Designing a minibinder against a Uma2 family endonuclease

The starting design is a 64-residue minibinder that lays two helices against a Uma2 family endonuclease from Alsobacter, or possibly one domain of it.

Target: MAEAAQAQAMMNVAEYLSFADAHPQQRFELLAGIPVAMAPATINHSQIAGNIDAACRRQVRDRGCQSYQGAGVASADEASFLPQPDVMVRCGPVDGRRRWVSDPIVVMEVLSPSTMADDRGYKLTTYMDFQSLRHLALVDQDEVRVEHWARSDQGVWSEGPEVLNSLESRLVLTAVGADLPLSEIYAGVTFR

Starting binder: MESDKERTERELYESFSRFAVKLEKAFKKKVKETGDPEFQLLSFELIQEIYSKFEEFMERYSRR

A model of the two together, with the target as the first chain:
Amino acid sequence: MAEAAQAQAMMNVAEYLSFADAHPQQRFELLAGIPVAMAPATINHSQIAGNIDAACRRQVRDRGCQSYQGAGVASADEASFLPQPDVMVRCGPVDGRRRWVSDPIVVMEVLSPSTMADDRGYKLTTYMDFQSLRHLALVDQDEVRVEHWARSDQGVWSEGPEVLNSLESRLVLTAVGADLPLSEIYAGVTFR
Amino acid sequence: MESDKERTERELYESFSRFAVKLEKAFKKKVKETGDPEFQLLSFELIQEIYSKFEEFMERYSRR
Repeated sequence: MAEAAQAQAMMNVAEYLSFADAHPQQRFELLAGIPVAMAPATINHSQIAGNIDAACRRQVRDRGCQSYQGAGVASADEASFLPQPDVMVRCGPVDGRRRWVSDPIVVMEVLSPSTMADDRGYKLTTYMDFQSLRHLALVDQDEVRVEHWARSDQGVWSEGPEVLNSLESRLVLTAVGADLPLSEIYAGVTFR
Repeated sequence: MESDKERTERELYESFSRFAVKLEKAFKKKVKETGDPEFQLLSFELIQEIYSKFEEFMERYSRR
């Protein structure tokens, strides 16, 4: 599906939203102008995303920030990109009727086999273009591993990720004052 | 306490990710410069294959 769509004319955000509304039983993201179907979540995926969202929401609310699951993100400079990250944190008021925000501070994606290349390739580098973004984390669902890129106060992204692969490790999101132990991120998750 | 195997896995993911991000940025820049949809498709497919092969290697290494 995605490969055939990639050979077609690119959509802008408005065209994409009309397309997505015409297909209400399937969730999509707009990646490089192409609507890409989102894989059904596994139980582990759902549990990990829920653990992260709950921990973030609890820790960031006193700074005027909020945690969102599956909210669309787009910028004025990227007319062809509207992902729906598993967890996103931003601060300040928002119009609850909007279909996307443009000022994420933290984005976290729980990796699945069908989307892993997208999350580590095009999506990762395109997220890095958001001027507001300070933290980007890729969270594996099949083993304990979090890959964390951080942006300095001077706007410079780390050259590679900090890889956290122990339950005793902590994902520290200084820009929003959150500190998430991997034991909490993976709480109740069983690996096979 | 990080084992030698865990340290190796961490370091390999860090190194591979650094390489892949640099490559993807180069492709993305060229796509923006040319607007060439064939190049965009080919580069997307290549990056997908590179990640897939790396994950395949890491899965086999992790089982040992």

The binder's first helix runs from target Asn165 and Val163, past Arg145 and Trp149, to the target helix bearing Tyr122 and Thr125. Its second helix lies against the target loop from Met116 to Gly121, where binder Glu55 forms a salt bridge with target Arg120. Every structure and binding effect here comes from computation, not measurement. Each round alters the current lead, the best design so far, and is judged against it.

1. What does Q40F/Q48S do to the second helix? The design ranks higher and becomes the current lead. Gln40 only grazed target Met10 and Ala32, whereas Phe40 rests against Ala32, Ile34 and Tyr122. Ser48 gives up most of the glutamine's contact with target Ala117. An aromatic ring on a largely nonpolar patch may help, but the two substitutions cannot be judged separately.

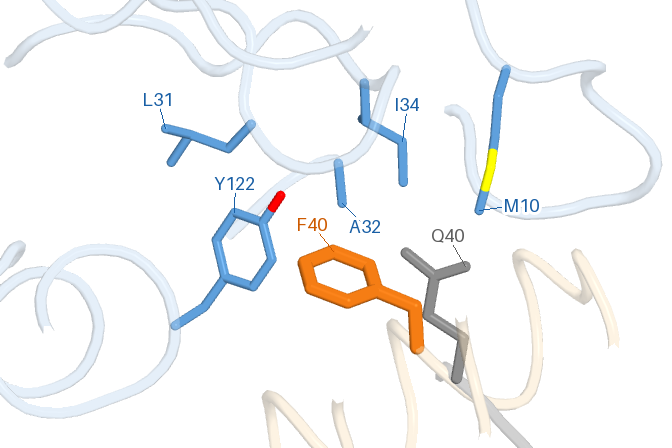
Q40F near target Ala32, Ile34 and Tyr122, with the old side chain gray, the new one orange and target residues blue. In every panel, a dashed line is a polar contact in that particular model; the discussion ignores those that don't recur across predictions.

2. How does F44L/S62K fare? Predicted affinity is higher, and both substitutions are kept. Phe44 lay against target Met1 and Asp118, and the smaller leucine meets Asp119 instead. Ser62 had no lasting partner, but Lys62 reaches target Glu143 for a salt bridge, plausibly worth its closeness to the positive Arg145. Binder Ser17 also gains a hydrogen bond to target Glu147.

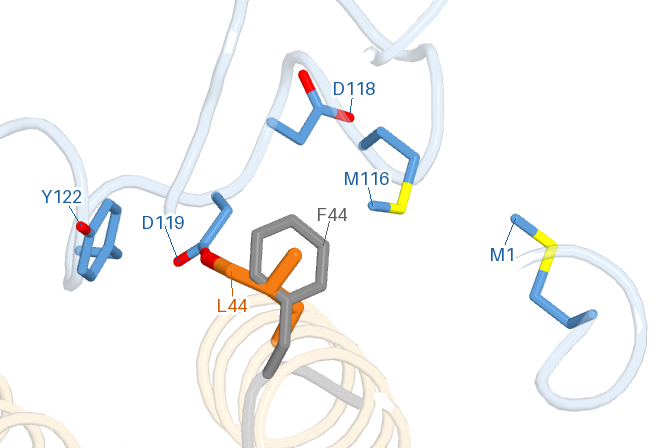
F44L beside target Met1, Asp118 and Asp119.

3. What happens when F40K/L41E puts charges side by side? The design ranks far lower, with no reliable placement on the target. Phe40 had covered target Leu31, Ala32, Ile34 and Tyr122, and Leu41 had touched Ile34. Charging both may leave this greasy patch without a suitable partner.

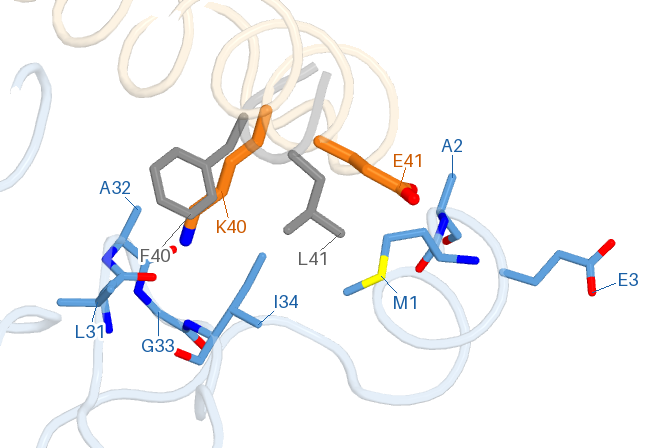
F40K/L41E laid onto the earlier pose, near target Leu31, Ala32 and Ile34.

4. And K28I/E38W, with a substitution in each helix? It is computed to be unfavorable. Lys28 offered a hydrogen bond to the backbone of target Thr125 and a salt bridge to Asp129. Isoleucine can make neither and keeps only the contact with Tyr122. Glu38 had brushed target Gln6, and Trp38 finds no consistent partner, so nothing seems to repay the loss.

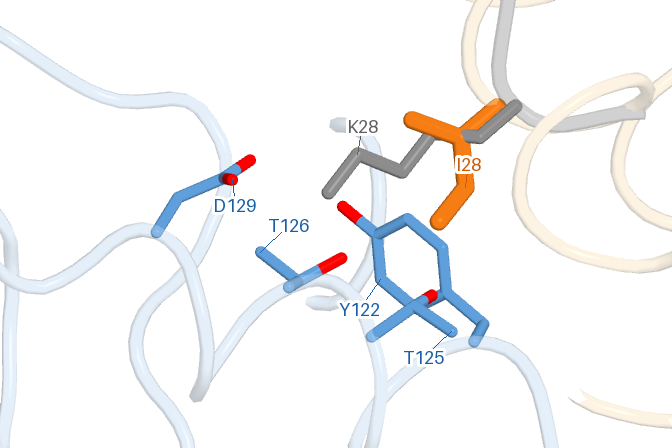
K28I with target Tyr122, Thr125 and Asp129.

5. Where does R10Y/Y51H land? Far below the current lead, and the complex cannot be modelled with confidence. Arg10 had leaned on target Val163, and Tyr51 on target Arg120. Rings of a different reach may fit these sites poorly, but the contacts cannot say which substitution matters.

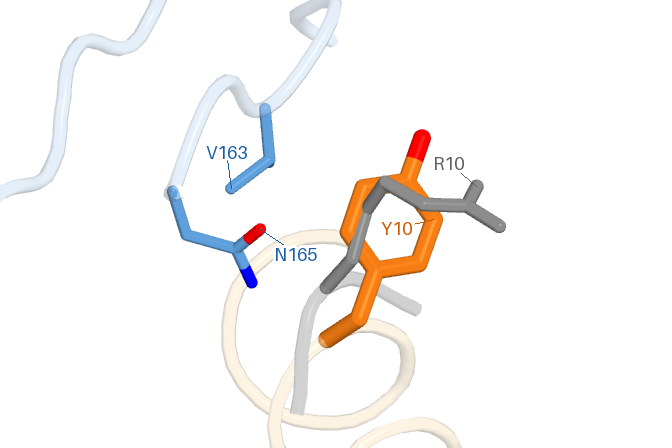
R10Y near target Val163 and Asn165.

6. What about E38T/Y51K? Predicted affinity is much lower, and the binding pose is uncertain. Glu38 had only a glancing contact with target Gln6, which makes position 51 the likelier cause. Lysine there would bring a positive charge to target Arg120, where the tyrosine had rested.

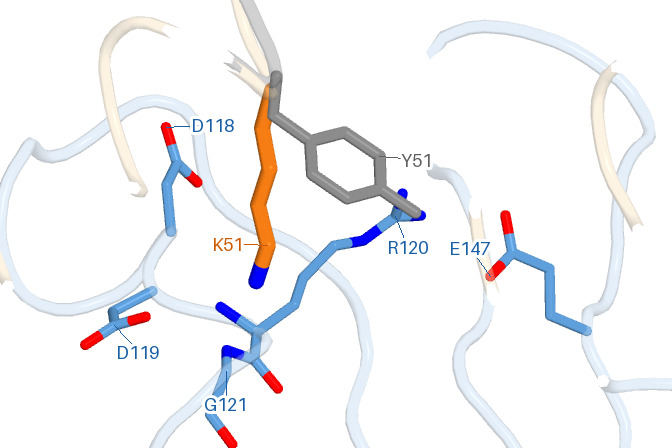
E38T/Y51K at position 51, laid onto the earlier pose near target Asp118 and Arg120.

7. How does E6Q/S52N compare? It ranks higher and is carried forward. Glu6 was by now scarcely reaching target Asn165, while the neutral Gln6 makes a backbone hydrogen bond to it. Neither serine nor asparagine at 52 holds a target contact. The bond may contribute, though it needs no particular side chain and explains the gain only loosely.

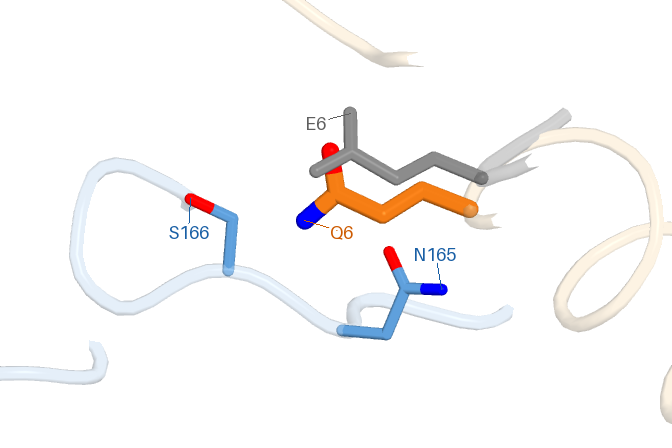
E6Q beside target Asn165 and Ser166.

8. What follows from R10M/K32D in the first helix? The pair is computed to be strongly unfavorable, and no dependable pose emerges. Arg10 had lain against target Val163, while Lys32 had no stable partner in the current lead. Both substitutions remove positive charge, which might disturb the binder itself, but the contacts leave the result unexplained.

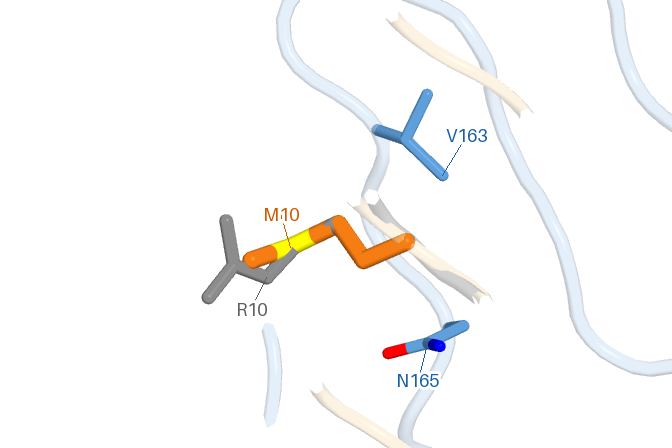
R10M laid onto the earlier pose, near target Val163 and Asn165.

9. Is Y13R/L44I a gain or a loss? It is expected to reduce affinity. Tyr13 hydrogen-bonded to target Arg145 and touched Val163. Arg13 still meets Arg145, but places its charge close to that arginine and to Arg120, probably repelling both. Ile44 only skims target Ala117 and Asp118, where leucine sat against Asp118. Hydrogen bonds from binder Ser17 and Tyr51 also disappear.

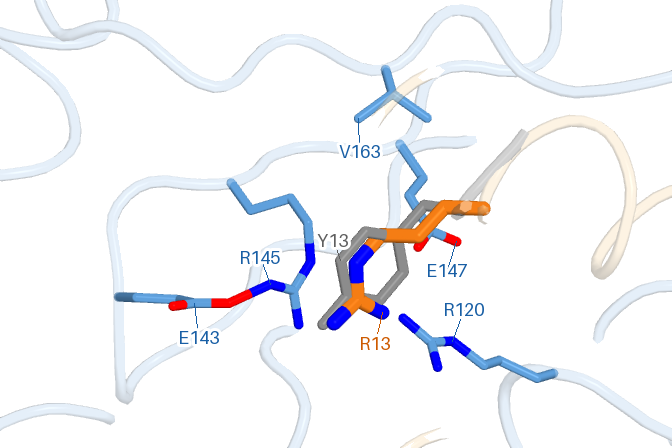
Y13R among target Arg120, Arg145 and Val163.

10. What does E14M/S48T bring? The design ranks lower. Met14 keeps the contact with target Val163 but loses the glutamate's hydrogen bond to its backbone. Thr48 settles against target Ala117, where serine had grazed Asp118, and binder Ser17 lets go of target Glu147. The lost polar bonds may outweigh the added packing.

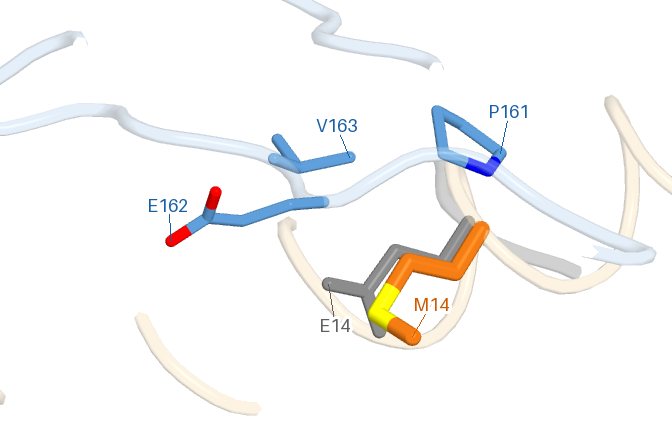
E14M alongside target Pro161, Glu162 and Val163.

11. How does F40Y/L41E turn out? Predicted affinity falls sharply, with no trustworthy pose. Tyrosine adds only a hydroxyl to the ring that covered target Leu31, Ala32, Ile34 and Tyr122. Since round 3 shares L41E, suspicion falls on a charge replacing the leucine beside target Ile34, although that substitution is never tried alone.

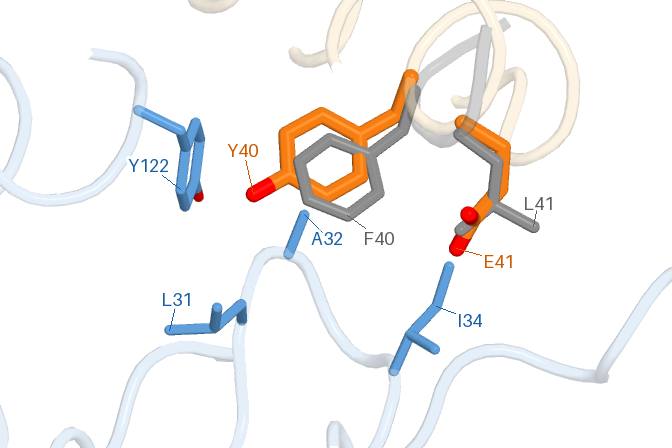
F40Y/L41E laid onto the earlier pose, near target Ala32, Ile34 and Tyr122.

12. What of the neighboring pair Y13D/E14F? It ranks far lower. Asp13 forms a salt bridge with target Arg145 but gives up the ring's packing there and at Val163. Phe14 shifts to target Gly160 and Pro161, abandoning the Val163 backbone bond. Binder Gln6 and Ser17 lose their hydrogen bonds too. Complementary charge, even with a new bridge from binder Arg18 to target Glu159, apparently cannot make up for this.

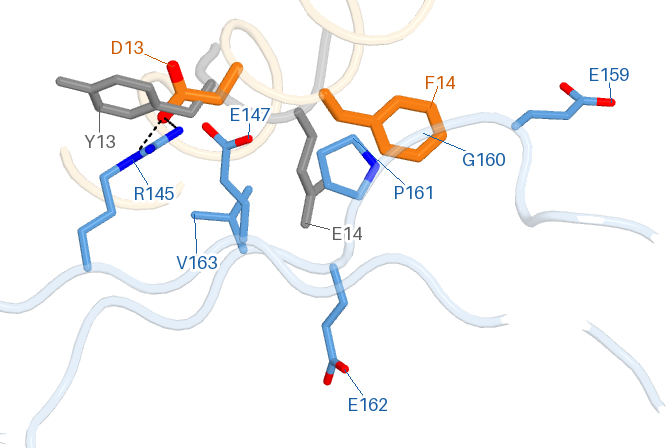
Y13D/E14F with target Arg145, Gly160, Pro161 and Val163.

13. What comes of R18K/E24D/L44I? The trio is expected to enhance affinity and gives a new current lead. Lys18 keeps the arginine's contacts with target Glu159 and Gly160 and adds a salt bridge to Glu159. The shorter Asp24 trades a hydrogen bond to the backbone of target Tyr122 for one to Thr125. Ile44 moves from target Asp118 to Tyr122, a more natural partner for a hydrocarbon, and binder Lys28 gains a bond to target Thr126. L44I also appeared in round 9, so its value may depend on its company.

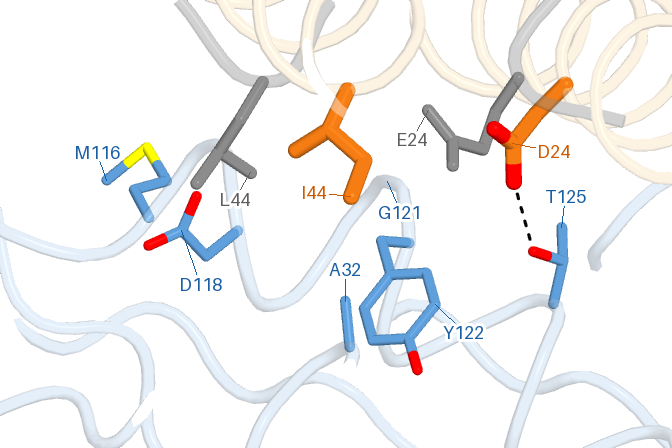
E24D/L44I near target Asp118, Tyr122 and Thr125.

14. Where does Y13W/F40I stand? Its predicted affinity is far lower. Trp13 still lies against target Arg145 and Val163 but lacks the tyrosine's hydrogen bond to Arg145. Ile40 hardly reaches target Ala32, whereas Phe40 spanned Met10, Ala32 and Tyr122. Both sites lose something, and either could contribute.

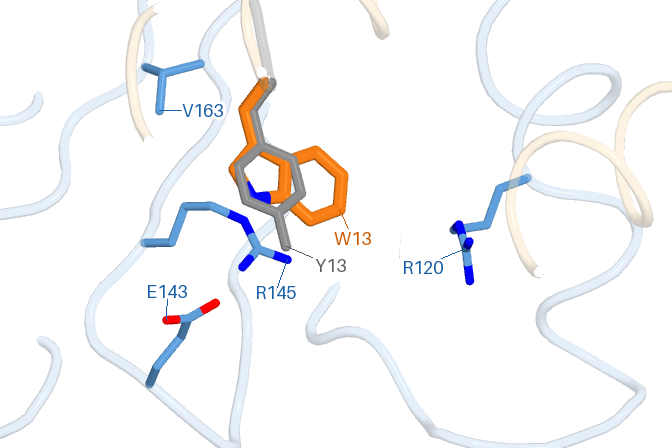
Y13W with target Arg145 and Val163.

15. What is the effect of S48Q/K62R? It is computed to be highly unfavorable, leaving the binder's position unresolved. In the current lead, Ser48 hydrogen-bonds to target Asp118, and Lys62 pairs with target Glu143 near Arg145. Larger side chains may upset these arrangements, though the starting design accommodated Gln48, so the cause is unclear.

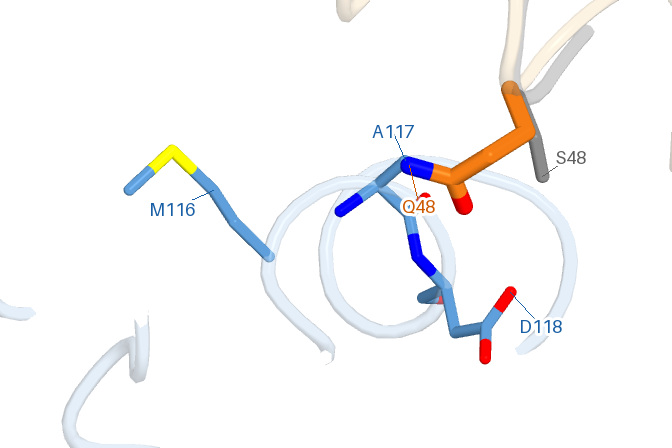
S48Q laid onto the earlier pose, beside target Ala117 and Asp118.

16. And if E14D/S48A trims both side chains? The design ranks much lower and has no convincing pose. Aspartate may be too short to reach the backbone of target Val163 as Glu14 did, and alanine lacks the hydroxyl that Ser48 offered target Asp118.

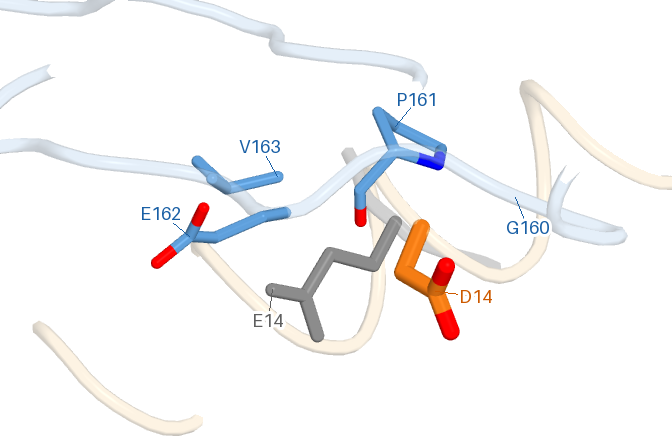
E14D near target Pro161 and Val163.

17. How does F16K/Y51E do? Predicted affinity is lower. Phe16 had just brushed target Arg120, and Lys16 brings a like charge close to it while pairing with Glu147. Glu51 exchanges the tyrosine's hydrogen bond to the Arg120 backbone for a salt bridge, but binder Glu55 loses its own bridge to that arginine. The apparent gain may therefore be only a swap, with repulsion added.

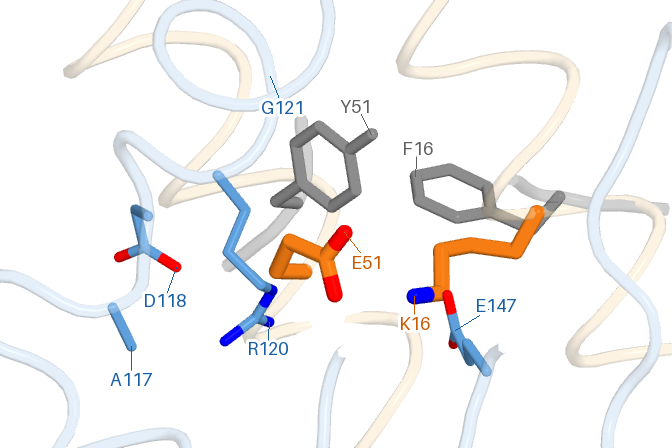
F16K/Y51E around target Arg120 and Glu147.

18. What does F40E/Y51D do? It ranks higher and takes over as the current lead. Glu40 keeps only faint contact with target Ala32 and Tyr122, so the ring is dispensable here. Asp51 gives up the tyrosine's backbone bond but forms a salt bridge with target Arg120, despite lying near the negative Asp118. This time binder Glu55 keeps its bridge, and binder Phe16 and Ala20 close around Arg120. That enclosure may outweigh the losses, which include the bridge from binder Lys28 to target Asp129.

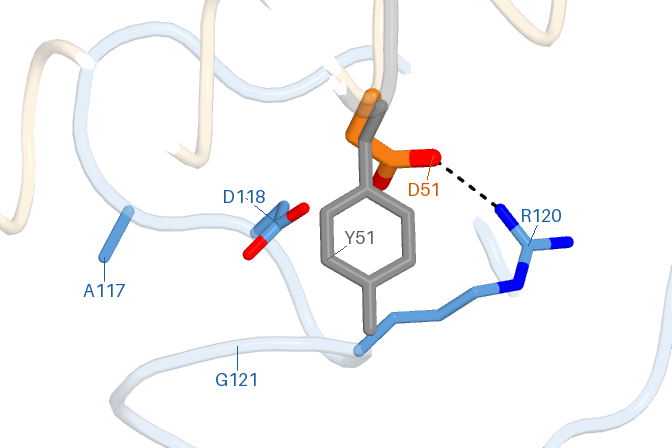
Y51D near target Asp118 and Arg120.

The design from round 18 is the best overall. It carries E6Q/R18K/E24D/Q40E/F44I/Q48S/Y51D/S52N/S62K, ranks far above the start and has a confidently predicted interface.

Final binder: MESDKQRTERELYESFSKFAVKLDKAFKKKVKETGDPEFELLSIELISEIDNKFEEFMERYKRR

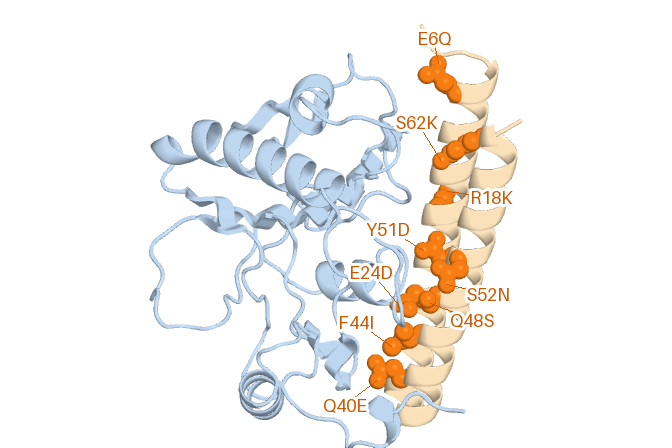
The final complex, with the target pale blue, the binder pale orange and side chains that differ from the start as orange spheres.

What does this target want? The predictions favor surrounding its Arg120 with binder acids at 51 and 55, packing from Tyr13, Phe16 and Ala20, and a hydrogen bond from Ser17. Along the first helix, they favor tyrosine at 13 for target Arg145, a full-length glutamate at 14 for the backbone of target Val163, and Arg10 alongside. Binder Val21 supplies nonpolar contact with target Leu124, Thr125 and Trp149, while the polar Asp24 and Lys28 engage the target threonines at 125 and 126. Lysines at 18 and 62 suit target Glu159 and Glu143. The second helix does best with nonpolar Leu41 and Ile44 and a small serine at 48, while position 40 can be aromatic or acidic depending on context.

Because substitutions always came in groups, these preferences are inferences. The predictions argue against positive charge at binder positions 13, 16 or 51 near the target's arginines, against an acid at 41, and against giving up the hydrogen bonds made by Tyr13 and Glu14.